The starting design was a 116-residue nanobody (VHH) that sat against a helical stretch of its target, a RidA family protein from Pseudomonadota, with CDR3 reaching over to a nearby strand and loops. All structures and binding outcomes here were predicted by a model, and none was measured experimentally.

Target sequence: MSTTLRKIGGSARFSAIASHGGQVHLAGQVSQLKDGDIIAQSDDVFAKVDALLAEAGTDRGQIISVQVWLSDMGDYAGFNQAWDSWVSGIAPPTRVCVEARLAQPFYKVELLVIAAAPVEALAG

Starting nanobody: EVQLVESGGGLVQPGRSLTLSCAASGFFSNIRMEGWYRQAPGKQRELVAAIFGEKTNYADSVKGRFTISRDNAKNSIYLQMNSLRPEDTALYYCAAFDLSLLIFYWGQGTQVTVSS

In silico complex, binder last:
Amino acid sequence: MSTTLRKIGGSARFSAIASHGGQVHLAGQVSQLKDGDIIAQSDDVFAKVDALLAEAGTDRGQIISVQVWLSDMGDYAGFNQAWDSWVSGIAPPTRVCVEARLAQPFYKVELLVIAAAPVEALAG
Amino acid sequence: EVQLVESGGGLVQPGRSLTLSCAASGFFSNIRMEGWYRQAPGKQRELVAAIFGEKTNYADSVKGRFTISRDNAKNSIYLQMNSLRPEDTALYYCAAFDLSLLIFYWGQGTQVTVSS
Repeated sequence: MSTTLRKIGGSARFSAIASHGGQVHLAGQVSQLKDGDIIAQSDDVFAKVDALLAEAGTDRGQIISVQVWLSDMGDYAGFNQAWDSWVSGIAPPTRVCVEARLAQPFYKVELLVIAAAPVEALAG
Repeated sequence: EVQLVESGGGLVQPGRSLTLSCAASGFFSNIRMEGWYRQAPGKQRELVAAIFGEKTNYADSVKGRFTISRDNAKNSIYLQMNSLRPEDTALYYCAAFDLSLLIFYWGQGTQVTVSS
């Protein structure tokens, strides 16, 4: 397992990706679709997670765990509809899904993702 | 601010080919050209083709007919569309992901119309 801590992307406030010890940690992902329903926002968030995992050299089949926050648990069924489509064809990760007030009132969902990373190649 | 500009759309007969292009311009720092989507009248936007890392993903309806490619040096992404069918008629959008802002950018779209 690599012991190198790597941090990629994001802003001065936080990194988009951090990797260490065979794990990849993504920044929490929300959707900027202000008028999107839970399915639209979830699909947007899933696409962002996929893009970040690819940048880190891994993919959704390597996700270890996902923490899900919904702004309204009335959206649980709609979220699961989008989720089931997203994890179709893989062994799904562990998951927790709870209600929370999110950083902007239009956010309906936020995901925190931890994935397995490939063994880092020896540096030349 | 990043701007995506699609081109290459048009009116063509069934069975013909088109190549769509999309280039990113403006201020950018960490852009990844991600793929092509389309929206037919009265339908939801759907994925057509995407590149994630070295892997490509195609909608079932276009497999074997469409090919996506990317030129990272030019911040450009392309869609070769062969054997076009009337059901491919749609407004085609490209998408890019900004790793610093963690958002997708979308172009204005280029119209593809396939009719006899």

Residues are numbered sequentially along each chain, not by an antibody scheme. Arg32 in CDR1 formed a salt bridge with target Glu55, and Phe52 in CDR2 rested on target Ala54. In CDR3, Phe97 covered target Lys48, Ala51 and Leu52, while Phe104 lay against target Ala47 and Lys48. Binder Leu99 touched target Glu55 and shared a main-chain hydrogen bond with target Gly10. Binder Leu102 met target Phe14 and Ala16 and made a backbone hydrogen bond to target Lys48, and its neighbour Ile103 leaned on target Gln32. This design was the first baseline, and all mutations were made in the binder.

In round 1, Arg32Ser left the nanobody a weaker predicted binder. Arginine had paired its positive charge with target Glu55, and with serine there the model could not place the nanobody reliably. A short, neutral side chain presumably could not stand in for that salt bridge.

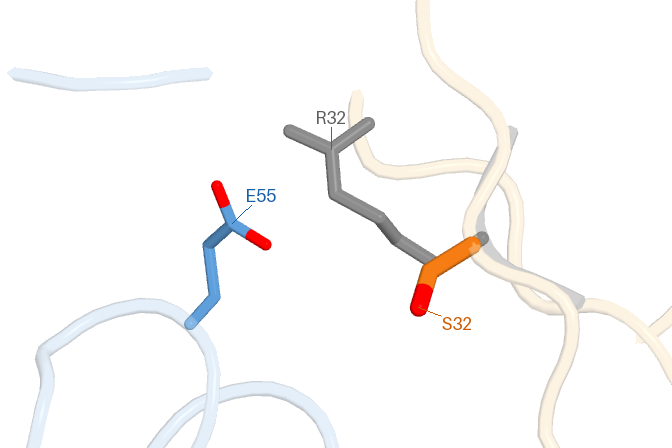
Arg32Ser beside target Glu55, with the old side chain in gray, the new one in orange and the target in blue. These views use one predicted model apiece and draw its polar contacts as dashes; the text counts only contacts that most of the models share.

Per the model, Arg32Lys with Leu102Glu, in round 2, probably impaired recognition of the target. No dependable binding geometry emerged. Lysine kept the positive charge but offered fewer ways to hydrogen bond to target Glu55, while glutamate brought a charge to where leucine had met the nonpolar target residues Phe14 and Ala16. Either change could have been responsible.

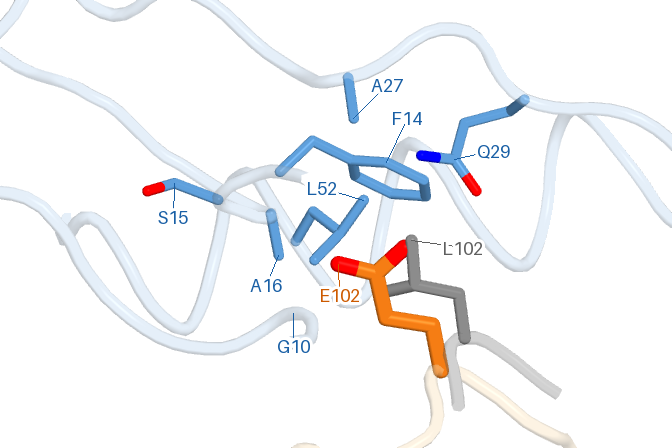
Leu102Glu, laid onto the earlier design's pose, among target residues including Phe14, Ala16 and Leu52.

Round 3 assessed Gly53Ala in CDR2, and the computed verdict was detrimental. The glycine had made no steady contact with the target, yet the alanine variant's placement was uncertain, so lost contacts did not explain the result. The loop may have needed glycine's backbone freedom or lacked room for a methyl group. The starting design remained the baseline.

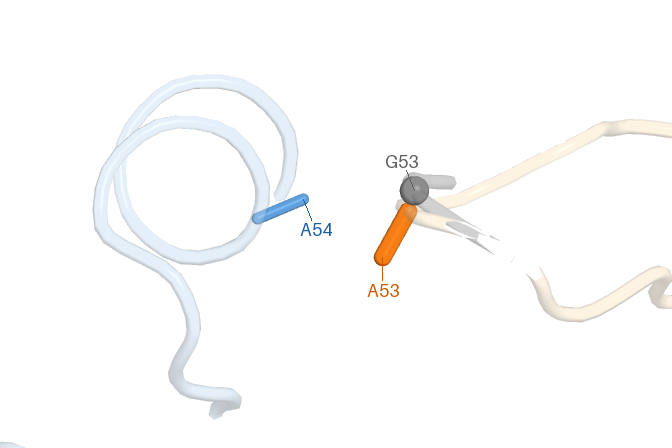
Gly53Ala, laid onto the earlier design's pose, near target Ala54.

Introducing Met33Tyr in round 4 gave a large improvement in predicted binding. Methionine at this CDR1 position had no consistent partner, whereas tyrosine lay against target Ala51 and Ala54. Binder Leu99 also picked up a contact with target Gly9. Alanines one helical turn apart leave a shallow nonpolar surface, which a broad ring plausibly covered better than a flexible chain. Tyr33 was carried forward into the baseline.

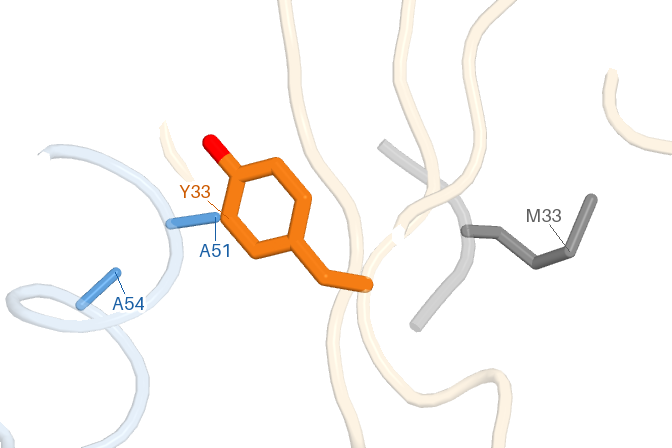
Met33Tyr with target Ala51 and Ala54.

In round 5, Ser100Leu made the nanobody a weaker binder in the prediction. Both side chains at this CDR3 position only grazed target Gly10 and Ser11, so leucine added hydrophobic bulk without finding a new partner. Elsewhere, binder Tyr37 gained a contact with target Ala47, and binder Phe104 lost one that it made with target Ala51 in the baseline. These shifts did not clearly account for the decline, and Ser100 stayed.

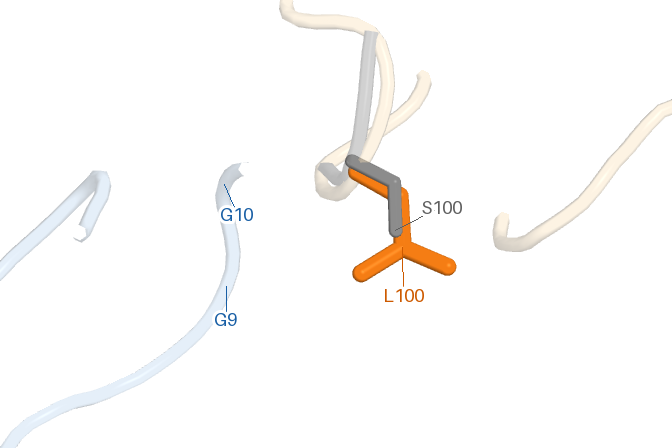
Ser100Leu beside target Gly9 and Gly10.

Round 6 combined Phe52Met and Leu102Tyr, which by the model's estimate probably impaired recognition severely. In the baseline, binder Phe52 had rested on target Ala54, and binder Leu102 on target Phe14 and Ala16. The variant had no well-defined position on the target. Tyrosine may have been too large or too polar for the leucine's site, but its effect could not be separated from that of the methionine.

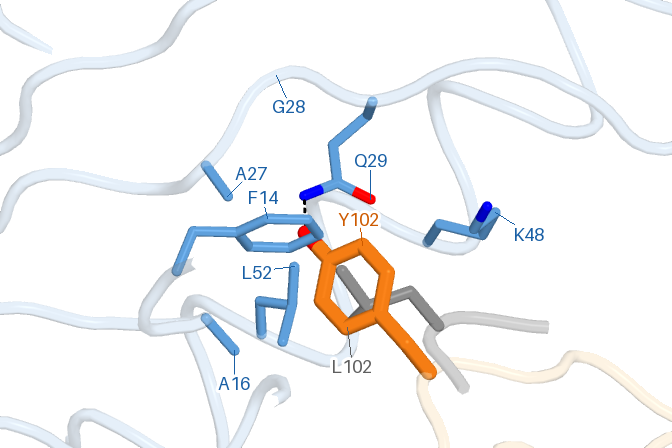
Leu102Tyr among target residues including Phe14, Ala16, Lys48 and Leu52.

The Tyr33Ile variant, assessed in round 7, was predicted to be detrimental. Isoleucine touched target Glu55 but gave up the tyrosine's contacts with target Ala51 and Ala54. Hydrophobicity alone seemed insufficient here, probably because a short, branched side chain could not span the two alanines. The baseline kept Tyr33.

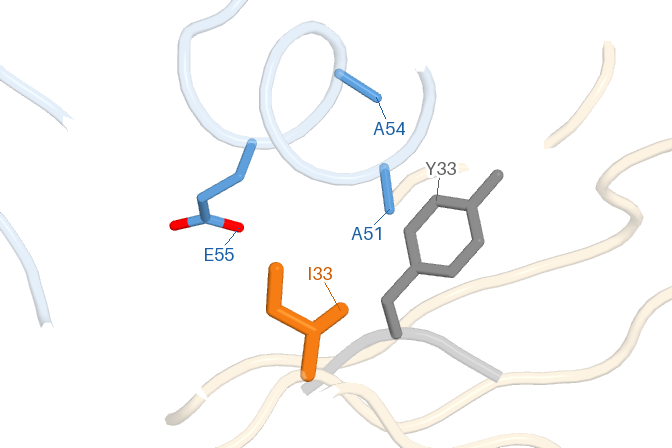
Tyr33Ile with target Ala51, Ala54 and Glu55.

Putting in Leu99Gln and Leu102Ala for round 8 brought a steep decline in modelled binding. Binder Leu99 had lain against target Gly9 and Glu55, and binder Leu102 against target Phe14 and Ala16. With one made polar and the other cut to a methyl group, the model no longer settled on a complex. CDR3 had likely lost too much nonpolar surface, though neither mutation's share was known.

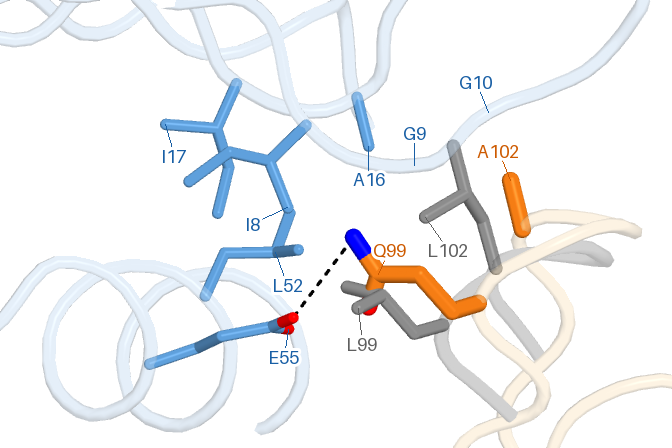
Leu99Gln and Leu102Ala with target residues including Gly9, Gly10, Ala16 and Glu55.

In round 9, Phe104Met left the nanobody a much stronger predicted binder. Methionine kept the contacts with target Ala47 and Lys48 and dropped the one with target Ala51, while Tyr37 in the binder's framework came to rest on target Ala47. That Tyr37 contact had also appeared in the unfavorable round 5, so it was unlikely to be the whole explanation. A slimmer, flexible side chain may have fitted against the helix more easily than the rigid ring. Met104 joined Tyr33 in the baseline.

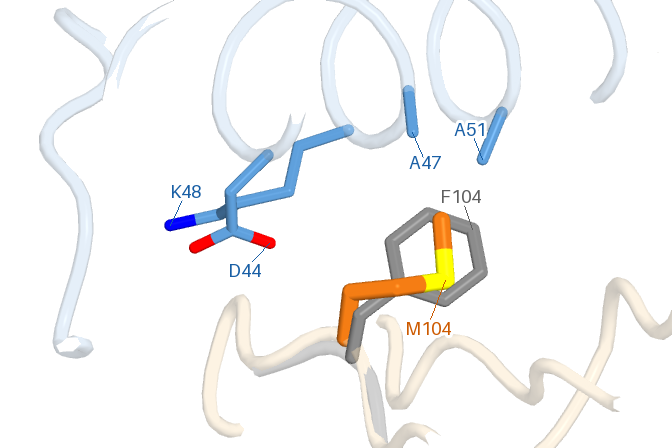
Phe104Met with target Asp44, Ala47, Lys48 and Ala51.

According to the model, Phe52Leu with Asp98Ser, in round 10, probably enhanced recognition. The binder's new Leu52 kept the contact with target Ala54 and added target Glu55, and framework Gln44 gained a contact with target Ala82. Neither aspartate nor serine at CDR3 position 98 touched the target steadily. Leucine may have fitted the helix better, or removing a negative charge may have helped indirectly near an acidic surface. Neither was tested alone, and both entered the baseline.

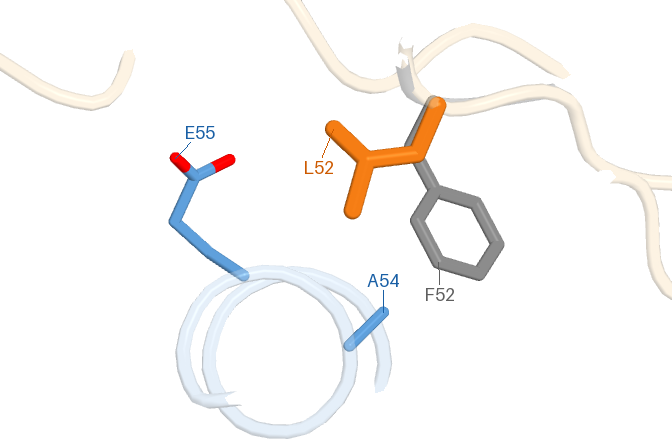
Phe52Leu beside target Ala54 and Glu55.

Round 11 evaluated Arg32Tyr, and the predicted effect was strongly detrimental. Arginine had both lain along target Glu55 and formed a salt bridge with it, whereas tyrosine hardly reached it. A baseline hydrogen bond from binder Gln44 to target Gln81 also disappeared. A neutral hydroxyl group appeared to be a poor substitute for a positive charge.

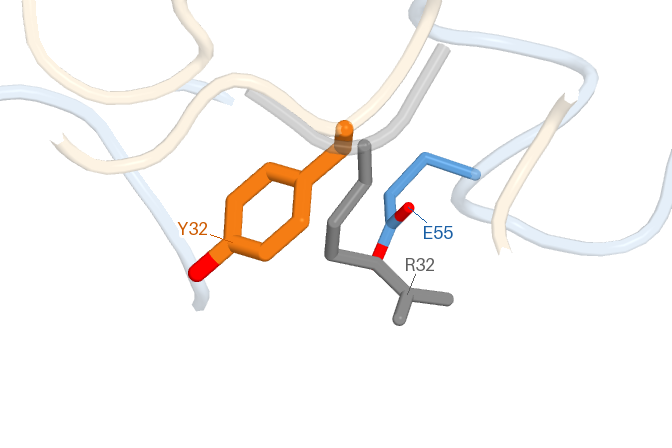
Arg32Tyr next to target Glu55.

Introducing Arg32Phe in round 12 produced a large drop in computed binding. The ring did lie against target Glu55 but could not form a salt bridge, which suggested that contact without charge pairing was not enough. The effects extended to the framework, where Tyr37 lost target Ala47 and Gln44 lost target Gln81 and Ala82. The baseline kept Arg32.

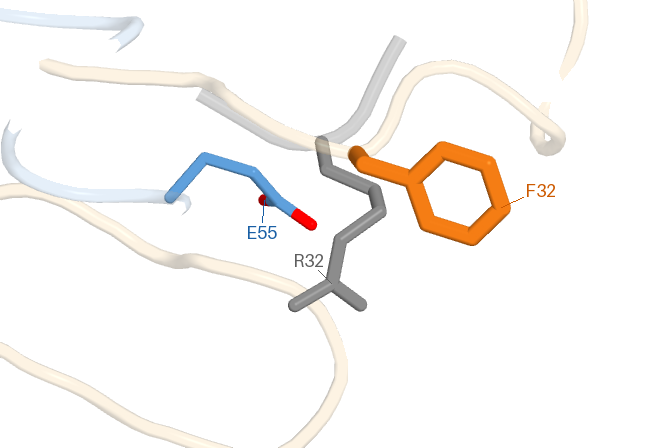
Arg32Phe next to target Glu55.

In round 13, Tyr33Phe and Leu99Val together left a far weaker binder, as modelled. Phenylalanine held on to target Ala51 but not Ala54. Valine preserved the main-chain hydrogen bond with target Gly10 but lost the contacts with target Gly9 and Glu55, as might be expected of a shorter side chain. Binder Leu102 gained a contact with target Leu52, and binder Gln44 lost its hydrogen bond to target Gln81. Both mutated sites gave up contacts, so this round alone could not divide the cost between them.

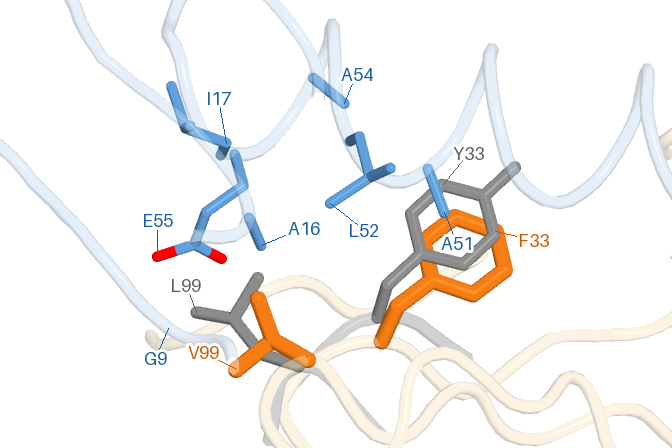
Leu99Val and Tyr33Phe with target residues including Gly9, Ala51, Ala54 and Glu55.

Per the model, Ser100Tyr in round 14 probably left recognition intact. Serine had only brushed target Gly10 and Ser11, while tyrosine lay on target Gly9, and binder Leu102 again reached target Leu52. The added contacts brought no clear benefit, perhaps because they were too shallow to bury much surface. The baseline retained Ser100.

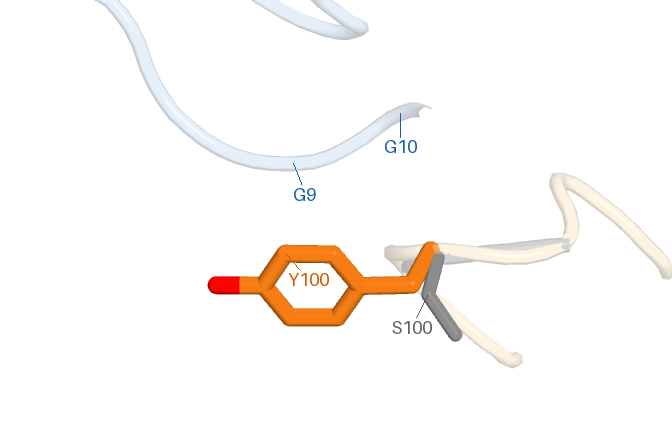
Ser100Tyr beside target Gly9 and Gly10.

Round 15 assessed Tyr33Met, a return to the starting residue, and the computed verdict was strongly detrimental. The contacts with target Ala51 and Ala54 vanished, and methionine found no steady replacement. This mirrored round 4 and indicated that the mutations adopted since then had not made the tyrosine dispensable.

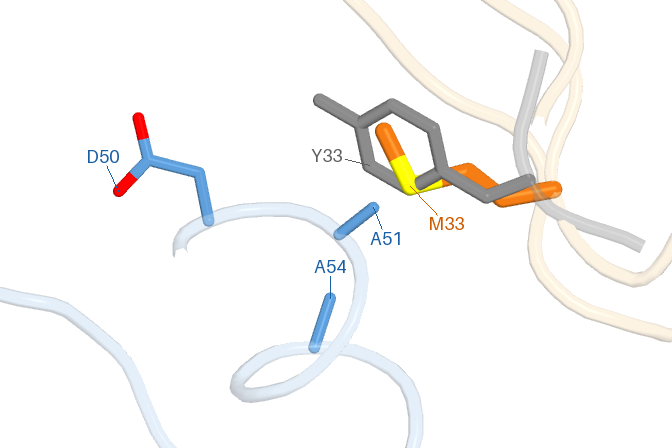
Tyr33Met with target Asp50, Ala51 and Ala54.

With Phe97Asn introduced in round 16, the result was a sharp fall in predicted binding. Phenylalanine had covered target Lys48, Ala51 and Leu52, and the asparagine variant could not be positioned with any certainty. Those target residues offer a nonpolar patch, counting the hydrocarbon stem of the lysine, and a small polar amide was probably unable to cover it.

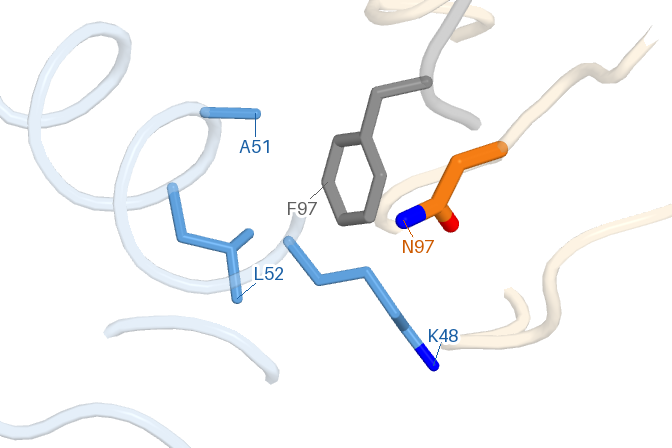
Phe97Asn with target Lys48, Ala51 and Leu52.

In round 17, Phe97Tyr left the nanobody a weaker predicted binder. Tyrosine met the same target residues, Lys48, Ala51 and Leu52, so the contacts did not explain the difference. Keeping the ring plausibly made this milder than the change to asparagine, while the hydroxyl may have been crowded or buried without a partner. Phe97 stayed.

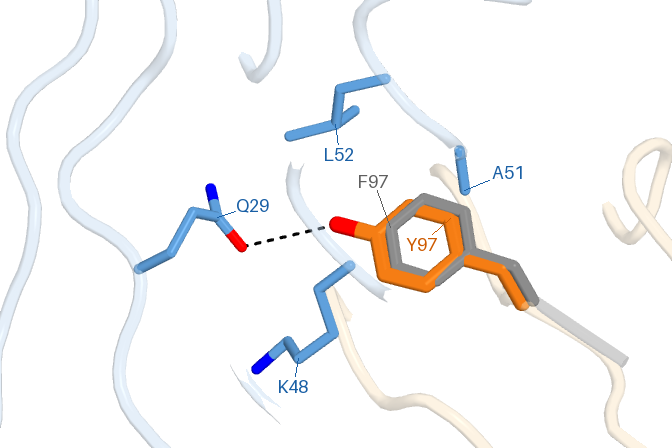
Phe97Tyr with target Gln29, Lys48, Ala51 and Leu52.

In the model's assessment, Tyr33Phe alone, in round 18, probably impaired recognition greatly. The ring kept target Ala51 but lost Ala54, and binder Gln44 traded its hydrogen bond to target Gln81 for one to target Ser85. Removing the hydroxyl was thus enough for a large loss, which left the cost of Leu99Val in round 13 unknown. No hydrogen bond from Tyr33 to the target was seen, so the hydroxyl may have served to extend or orient the ring.

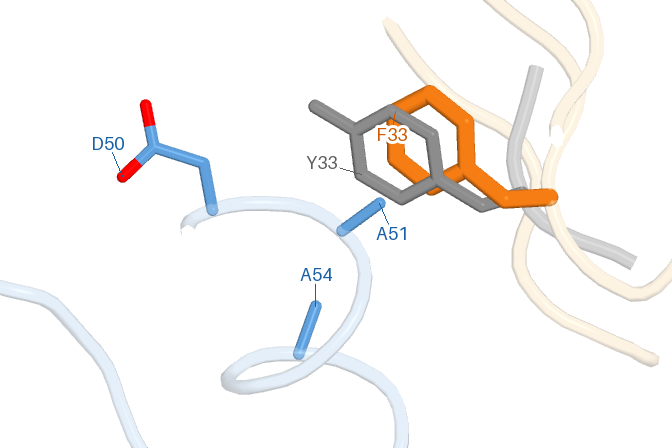
Tyr33Phe with target Asp50, Ala51 and Ala54.

The best design overall was the baseline set in round 10, carrying Met33Tyr, Phe52Leu, Asp98Ser and Phe104Met. It was predicted to bind far better than the start, and its interface was modelled with confidence.

Final nanobody: EVQLVESGGGLVQPGRSLTLSCAASGFFSNIRYEGWYRQAPGKQRELVAAILGEKTNYADSVKGRFTISRDNAKNSIYLQMNSLRPEDTALYYCAAFSLSLLIMYWGQGTQVTVSS

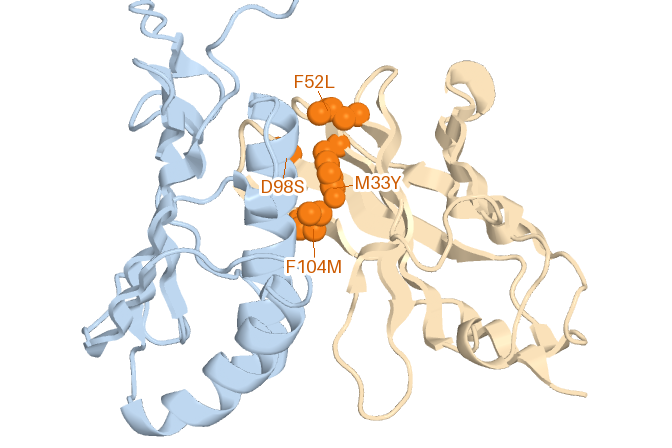
The whole final complex, with the target in pale blue, the binder in pale orange and the side chains that differ from the start as orange spheres.

The predictions favored a binder that covered the target's helical face from Ala47 to Ala54 with well-fitted, largely nonpolar side chains and met target Glu55 with a positive charge. Single mutations gave the clearest evidence, supporting arginine at binder position 32 for the salt bridge, tyrosine at 33 across the two alanines, phenylalanine at 97 on the nonpolar patch, and methionine over phenylalanine at 104. Leucines at binder positions 52, 99 and 102 also lined the interface, but they, like Ser98, were tested only in paired mutations. The final design's framework extended the contact surface, with Tyr37 and Trp106 on target Ala47, and hydrogen bonds from Trp106 to target Asp44 and from Gln44 to target Asp43 and Gln81.

The predictions disfavored neutral replacements for binder Arg32, polar groups at 97, alanine in place of Gly53, and every alternative tried for Tyr33, even phenylalanine. Each pair that replaced Leu102 also fared worse, and extra bulk at 100 was neutral at best. On this target the model preferred side chains of the right shape and charge to ones that were merely larger or more hydrophobic.